Designing a Minibinder for Dihydroneopterin Aldolase

A phenylalanine sits among the smaller side chains of a mostly helical patch on dihydroneopterin aldolase from Verrucomicrobiales. This patch and its neighboring loops are the target site for an 80-residue minibinder.

Target sequence: MKADEIEIRRLEVETHIGVPDEERAVAQRLWVSVWMRPGQGFRGLQDKVENTVDYYGVSLGIVALAVARPRNLIETLATDVAEFLLSTYPLESVDVKVEKKILPNADFVAVKISRCGGRYSAR

Starting binder: GLSPEERRREAEAFRRFIRVFNRLLTEALENGIISAAQYRHHGRNFLRGIEKRSPDFPATPEFKRAFEEKLEELERDAAQ

Predicted complex (target, then binder):
Amino acid sequence: MKADEIEIRRLEVETHIGVPDEERAVAQRLWVSVWMRPGQGFRGLQDKVENTVDYYGVSLGIVALAVARPRNLIETLATDVAEFLLSTYPLESVDVKVEKKILPNADFVAVKISRCGGRYSAR
Amino acid sequence: GLSPEERRREAEAFRRFIRVFNRLLTEALENGIISAAQYRHHGRNFLRGIEKRSPDFPATPEFKRAFEEKLEELERDAAQ
Repeated sequence: MKADEIEIRRLEVETHIGVPDEERAVAQRLWVSVWMRPGQGFRGLQDKVENTVDYYGVSLGIVALAVARPRNLIETLATDVAEFLLSTYPLESVDVKVEKKILPNADFVAVKISRCGGRYSAR
Repeated sequence: GLSPEERRREAEAFRRFIRVFNRLLTEALENGIISAAQYRHHGRNFLRGIEKRSPDFPATPEFKRAFEEKLEELERDAAQ
């Protein structure tokens, strides 16, 4: 019961992903989930949106990030999403999960990462 | 460090990231999905984030200028 968090579950994005060139040439759907923990939690919001992490803007940023360039690995997309969130919003920590449907006998393959905010430095 | 070619690719990806975000945000405003106040709020957050990540890329000041011009336009429209 450590921290308040905001969750976006399975935001659908389109991106060019995959190690083989021919796979990466075709847009694929992925699903991105994030769990964001503001440094002050939900204290002191005064019922004002400017005092919290606005998840609508978060969703637009994630979609834009996915479209912006091709990547070989879903780990890279997850890392880029975490870096975007930590650099843009006052977060103590984030979890990011990226799901890709690629195995015939599984629902999805996914990566999940956790990153802490602290002071954001270049890189 | 990155080679000159890798740095160029990174800069172009960053520019595309900004352009797509700006398009999505502006479309949300024009389609009535968000208010002018919400547009201002999201744009300011995004600007602060890209200023932290990539102060050296020219796309950052380009976005800042376009965003500030749009805010002035919204102020004029609200005054009518």

All structures and outcomes here come from computer predictions of the interface, not from measurements. The binder's first helix lies along the target's Leu60 to Arg69, and a connecting loop meets Tyr56. Its second helix stretches from the target's Glu50 and Asp54 to the region around that phenylalanine, Phe84. Each candidate mutates the binder and is compared with the reference, the best design so far.

1. Problem: What happens with E10W and F21W in the first helix, plus I34M in the loop? Solution: The candidate ranks far lower. Trp21 keeps the target's Leu60, trades Gly61 for Ala64 and hydrogen-bonds to the Gly57 backbone. Met34 still meets the target's Tyr56, position 10 stays unengaged, and the binder's Asn45 loses Tyr89. The larger ring may fit poorly, but its effect is not isolated.

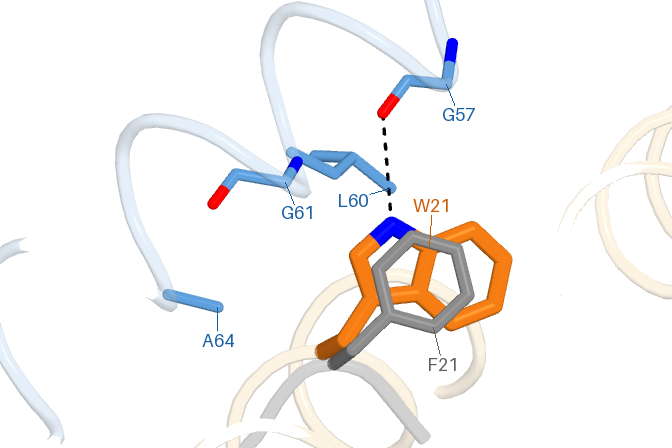
F21W beside Gly57, Leu60, Gly61 and Ala64, with the old side chain gray, the new one orange and target residues blue. Only one of the repeated predictions is pictured each time, with dashes for its possible hydrogen bonds; the text follows the consensus of the predictions, so the two can differ.

2. Problem: How does G49F, in the second helix, fare? Solution: Predicted affinity falls. The binder's Gly49 only grazes the target's Ser87 and Thr88, whereas phenylalanine presses against both and Phe84. Meanwhile, the binder's Asn45 loses Tyr89, suggesting that the added bulk disturbs the helix's seating.

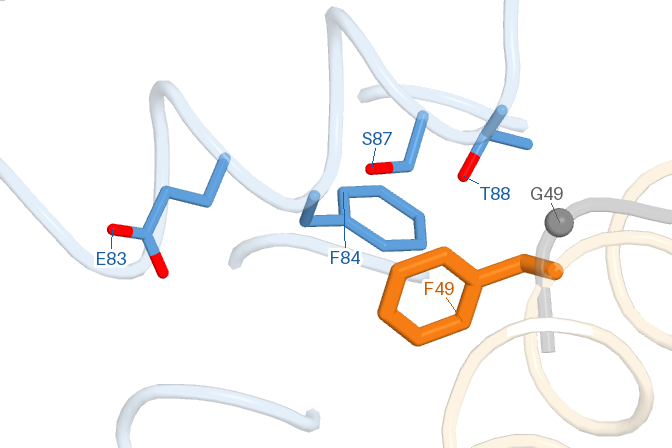
G49F with the target's Glu83, Phe84, Ser87 and Thr88.

3. Problem: What does F17M do in the first helix? Solution: It ranks lower. Methionine retains the target's Ala64 and Leu65 but loses Phe84, giving up a contact between aromatic rings, which may explain the drop. Elsewhere, the binder's His41 gains the target's Val49, while Ile33 leaves Tyr56.

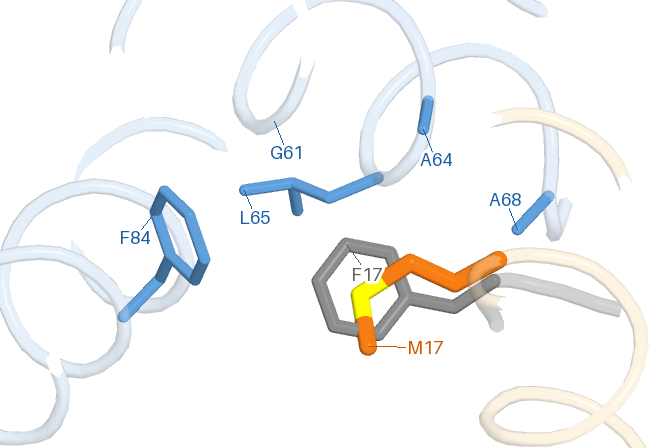
F17M with the target's Gly61, Ala64, Leu65, Ala68 and Phe84.

4. Problem: What follows when F17L joins F46M and R53Q in the second helix? Solution: Predicted affinity falls sharply. Leu17 holds only the target's Leu65, losing Ala64 and Phe84, although Met46 still reaches Phe84. Neutral Gln53 hydrogen-bonds to the target's Ser87 but gives up Tyr120 and the salt bridge to Glu83. Any of these changes could contribute.

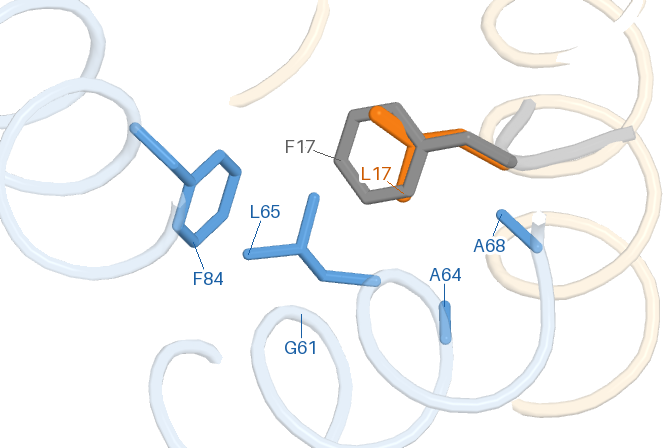
F17L amid the target's Gly61, Ala64, Leu65, Ala68 and Phe84.

5. Problem: Where do R16K, N45D and F46L place the design? Solution: Far below the reference. Lys16 adds the target's Val67 to Ala68, but Asp45 only skims Thr88 and Tyr89, and Leu46 leaves Phe84 to brush Thr88. The binder's His42 also loses Tyr56. New contacts from its Phe17 to Gly61 and Lys52 to Ser87 apparently cannot offset a looser second helix.

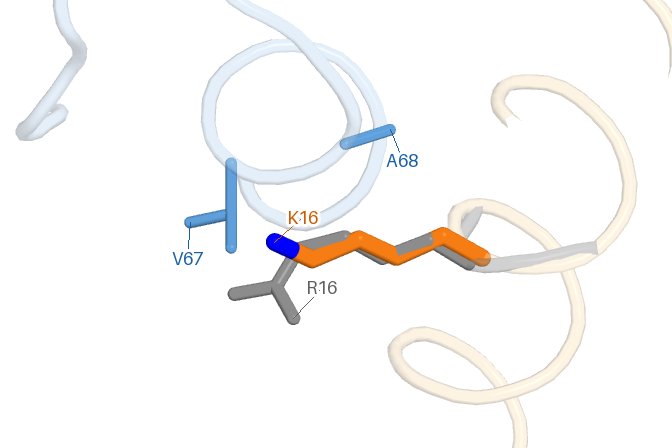
R16K next to the target's Val67 and Ala68.

6. Problem: What is the effect of R16M, F46Y and R53Y? Solution: They are predicted to diminish binding greatly, and no reliable complex emerges. In the reference, these positions meet the target's Ala68, Phe84 and the Glu83 region, respectively. Two positive charges disappear and a hydroxyl joins a hydrophobic contact, but the cause remains unresolved.

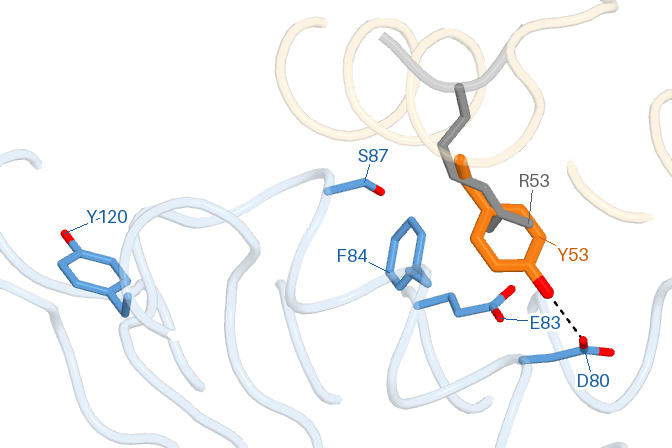
R53Y with the target's Asp80, Glu83, Phe84, Ser87 and Tyr120.

7. Problem: How do A37V, H42N and G49I, all in the second helix, compare? Solution: They rank much lower, with the binder's placement uncertain. Ala37 has no lasting target contact in the reference, while His42 hydrogen-bonds to the target's Asp54 and touches Tyr56 and Gly57. Crowding by Ile49 would fit the G49F result, though it is not tested alone.

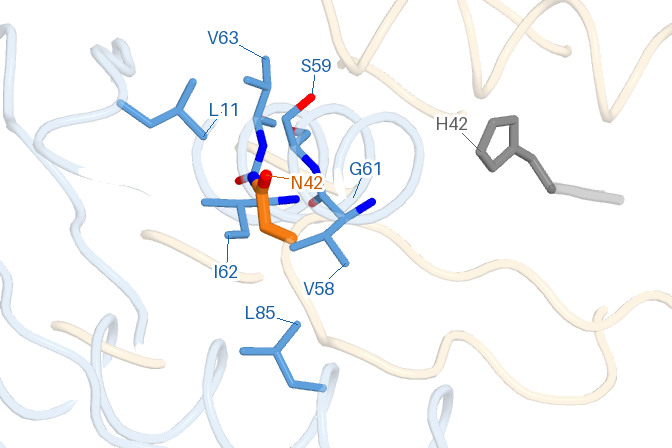
H42N, overlaid on the earlier design's pose, with the target's Leu11, Val58, Ser59, Gly61, Ile62, Val63 and Leu85.

8. Problem: What does A13S change in the first helix? Solution: The ranking hardly moves. Serine rests against the target's Arg69 just as alanine does, so this edge of the site seems to accept a small side chain with or without a hydroxyl.

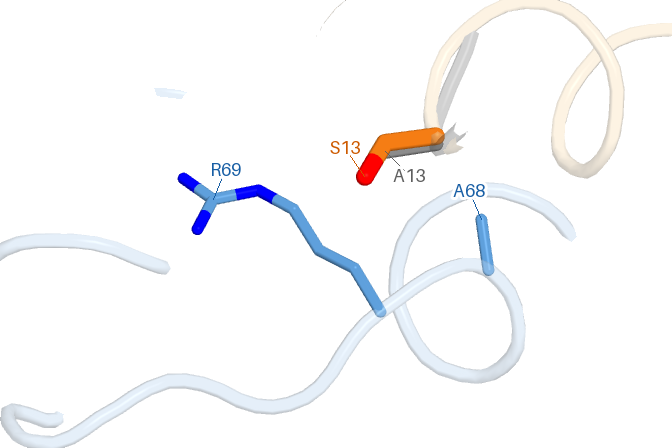
A13S near the target's Ala68 and Arg69.

9. Problem: What comes of R16L, L24Q and I34R? Solution: Predicted affinity drops steeply, and the complex cannot be modelled with confidence. In the reference, Arg16 meets the target's Ala68, Leu24 covers Leu60 and Val63, and Ile34 touches Tyr56. Placing polar groups against the last two hydrophobic surfaces is a plausible, unproven cause.

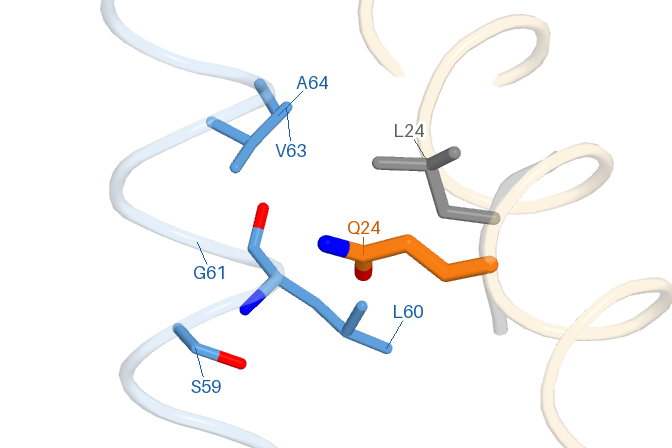
L24Q, overlaid on the earlier design's pose, with the target's Ser59, Leu60, Gly61, Val63 and Ala64.

10. Problem: How does the design respond to H42D in the second helix? Solution: The mutation is predicted to boost binding, and this candidate becomes the reference. Aspartate stays against the target's Asp54 and Gly57, but loses Tyr56 and the hydrogen bond to Asp54, whose negative charge it shares.

That local chemistry looks unfavorable, so consider the neighbors. The binder's Gln38 now hydrogen-bonds to Asp54 and touches the target's Val49, while His41 bonds to the Val49 backbone. The shorter side chain may let the helix settle against this target loop.

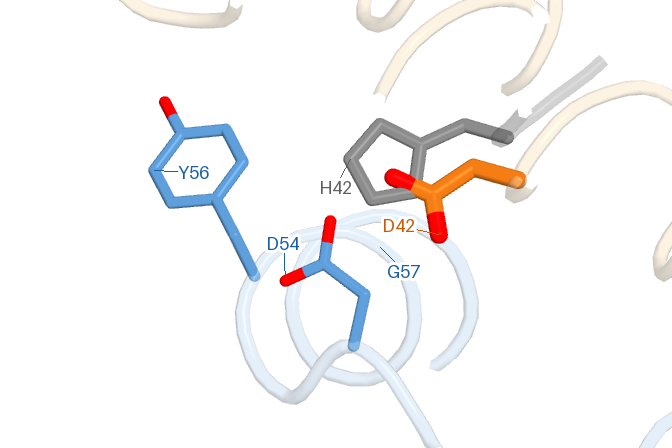
H42D with the target's Asp54, Tyr56 and Gly57.

11. Problem: With Asp42 in place, what do V20T, F21Y and N45A do? Solution: The candidate ranks higher, and all three mutations carry forward in the new reference. Thr20 touches the target's Ala64 and Val67, where the previous reference's valine reaches only Ala64. Tyr21 keeps Leu60 and Gly61, and Ala45 keeps Tyr89. Threonine and tyrosine roughly preserve the old shapes, and alanine favors helices, but credit cannot be divided among them.

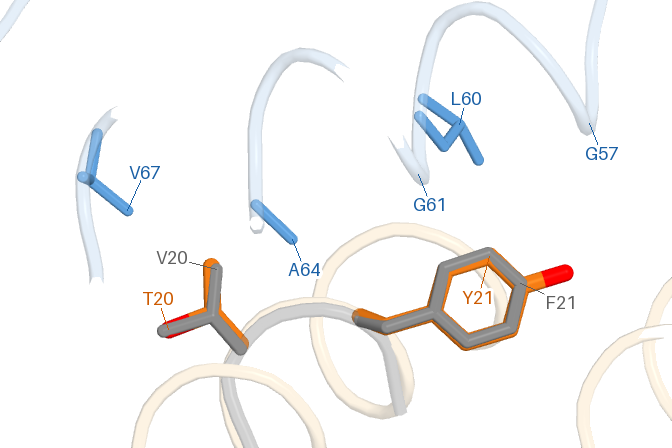
F21Y and V20T with the target's Gly57, Leu60, Gly61, Ala64 and Val67.

12. Problem: What is the result of H41A in the second helix? Solution: Predicted affinity falls a long way, and no dependable binding pose remains. The reference's His41 hydrogen-bonds to the backbone of the target's Val49 and Thr52 and lies against Val49 and Glu50. Alanine's side chain can form no hydrogen bonds, so this lone mutation points to histidine as an anchor.

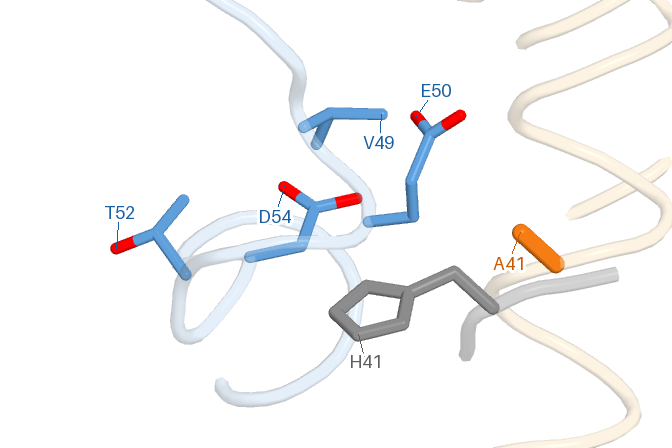
H41A, overlaid on the earlier design's pose, with the target's Val49, Glu50, Thr52 and Asp54.

13. Problem: How do F17Y, L24H and A28I fare together in the first helix? Solution: They rank far lower and leave the docking in doubt. Tyr17 brings a hydroxyl to the position facing the target's Ala64, Leu65 and Phe84, and His24 a polar ring to the one facing Leu60 and Val63. Ile28 adds bulk where alanine just brushes Tyr56. Polarity or crowding could be responsible.

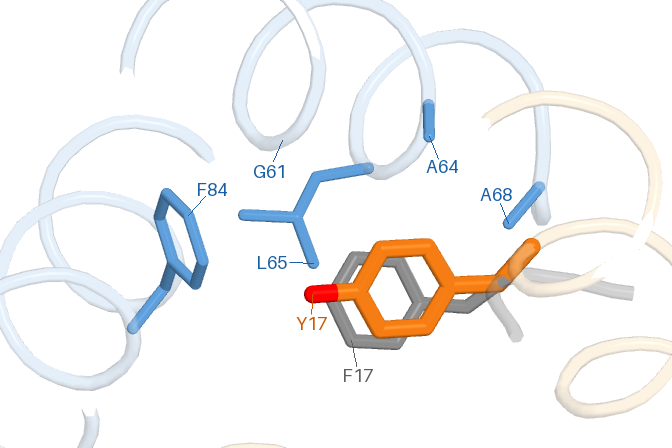
F17Y with the target's Gly61, Ala64, Leu65, Ala68 and Phe84.

14. Problem: What does F17M do on the present reference? Solution: This time the ranking is about level. Methionine again keeps the target's Ala64 and Leu65 and loses Phe84. That ring contact is therefore not always needed, perhaps because the interface now has more support elsewhere.

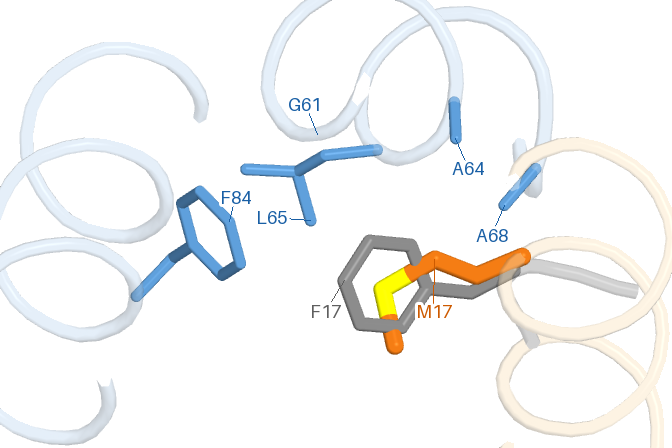
F17M beside the target's Gly61, Ala64, Leu65, Ala68 and Phe84.

15. Problem: Where does G49Q rank? Solution: Much lower. Glutamine leans on the target's Thr88, but the binder's Arg53 loses Ser87 and His41 loses its bond to the backbone of the target's Val49. As with phenylalanine, a side chain here seems to unsettle contacts along the second helix.

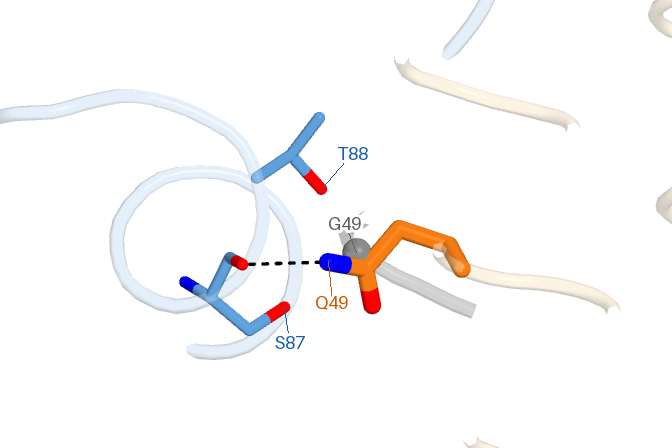
G49Q next to the target's Ser87 and Thr88.

16. Problem: What follows from R9E, a charge reversal early in the first helix? Solution: Predicted affinity is essentially unchanged. Neither arginine nor glutamate makes a persistent target contact, which probably explains the indifference.

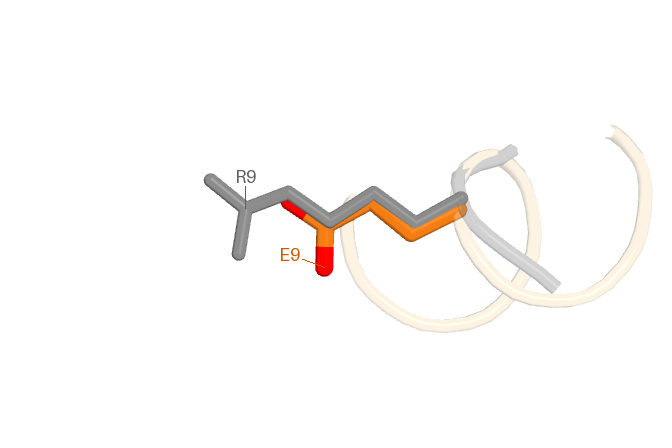
R9E, with no target residue near enough to draw.

17. Problem: What effect does I33K have in the binder's loop? Solution: The candidate ranks about even with the reference. Lysine touches the target's Tyr56 as isoleucine does, presumably using its hydrocarbon stem while its charge stays in water.

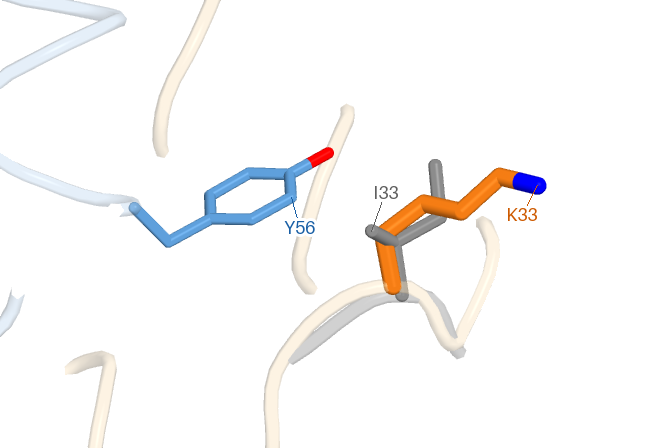
I33K beside the target's Tyr56.

18. Problem: How do I33D, D42E and R53S perform together? Solution: They are predicted to diminish binding. Asp33 keeps the target's Tyr56, and Glu42 remains by Gly57 and the like-charged Asp54 while adding a hydrogen bond to Tyr89. However, the binder's Ala45 loses Tyr89, and Ser53 scarcely reaches Ser87, which its neighbor Lys52 now touches. Lost packing may outweigh the new bond, though no mutation is isolated.

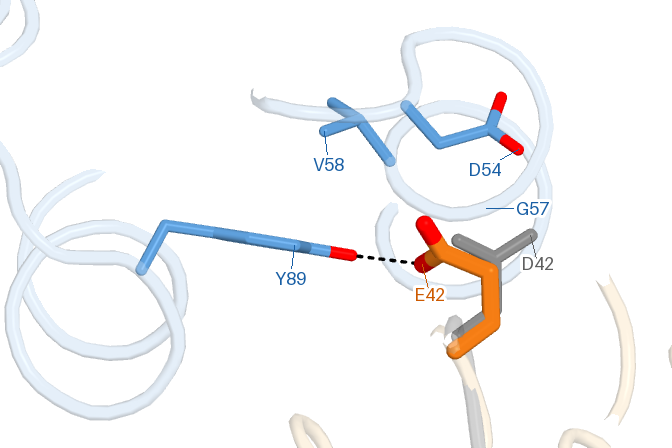
D42E with the target's Asp54, Gly57, Val58 and Tyr89.

19. Problem: What does T26L do in the first helix? Solution: It leaves the ranking much the same. Neither residue engages the target steadily, so the added hydrophobic surface apparently has no partner.

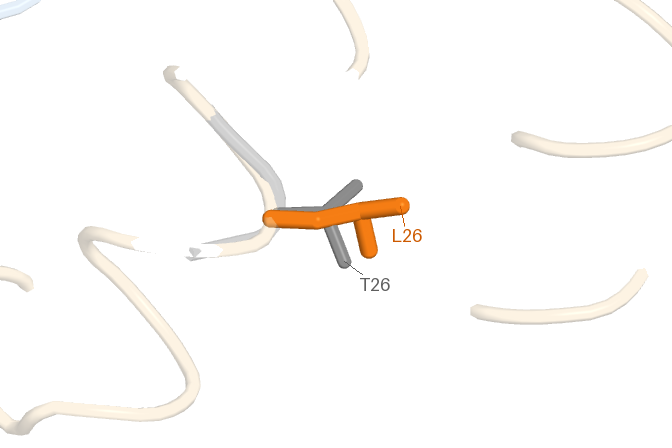
T26L, with no target residue within drawing range.

The best design overall is candidate 11, carrying V20T, F21Y, H42D and N45A. It ranks far higher than the start, and its interface is predicted with confidence.

Final binder: GLSPEERRREAEAFRRFIRTYNRLLTEALENGIISAAQYRHDGRAFLRGIEKRSPDFPATPEFKRAFEEKLEELERDAAQ

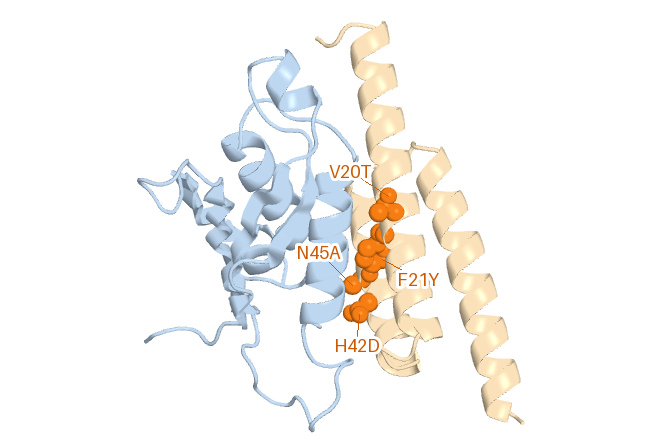
The final complex, with the target pale blue, the binder pale orange and the side chains that differ from the start as orange spheres.

Along the target's Leu60 to Leu65, the predictions favor a largely hydrophobic binder face: phenylalanine at 17, tyrosine at 21 and leucines at 24 and 25, with a compact threonine at 20 reaching Ala64 and Val67. Methionine can serve at 17 in the improved design. The binder's Phe46 meets the target's Phe84, and its Arg16 and Arg53 flank the site at Ala68 and Ser87, although these three are changed only in combinations.

At the target's Val49 to Asp54 loop, the predictions favor hydrogen bonds from the binder's His41 and Gln38, with a short aspartate at 42 despite the nearby like charge. Farther along the second helix, they favor a small residue at 45 against the target's Tyr89, and glycine at 49. Binder positions 9, 13, 26 and 33 tolerate the single substitutions tried. The clearest changes to avoid are removing His41 and adding bulk at 49, while polar replacements for Leu24 are suspect on weaker evidence.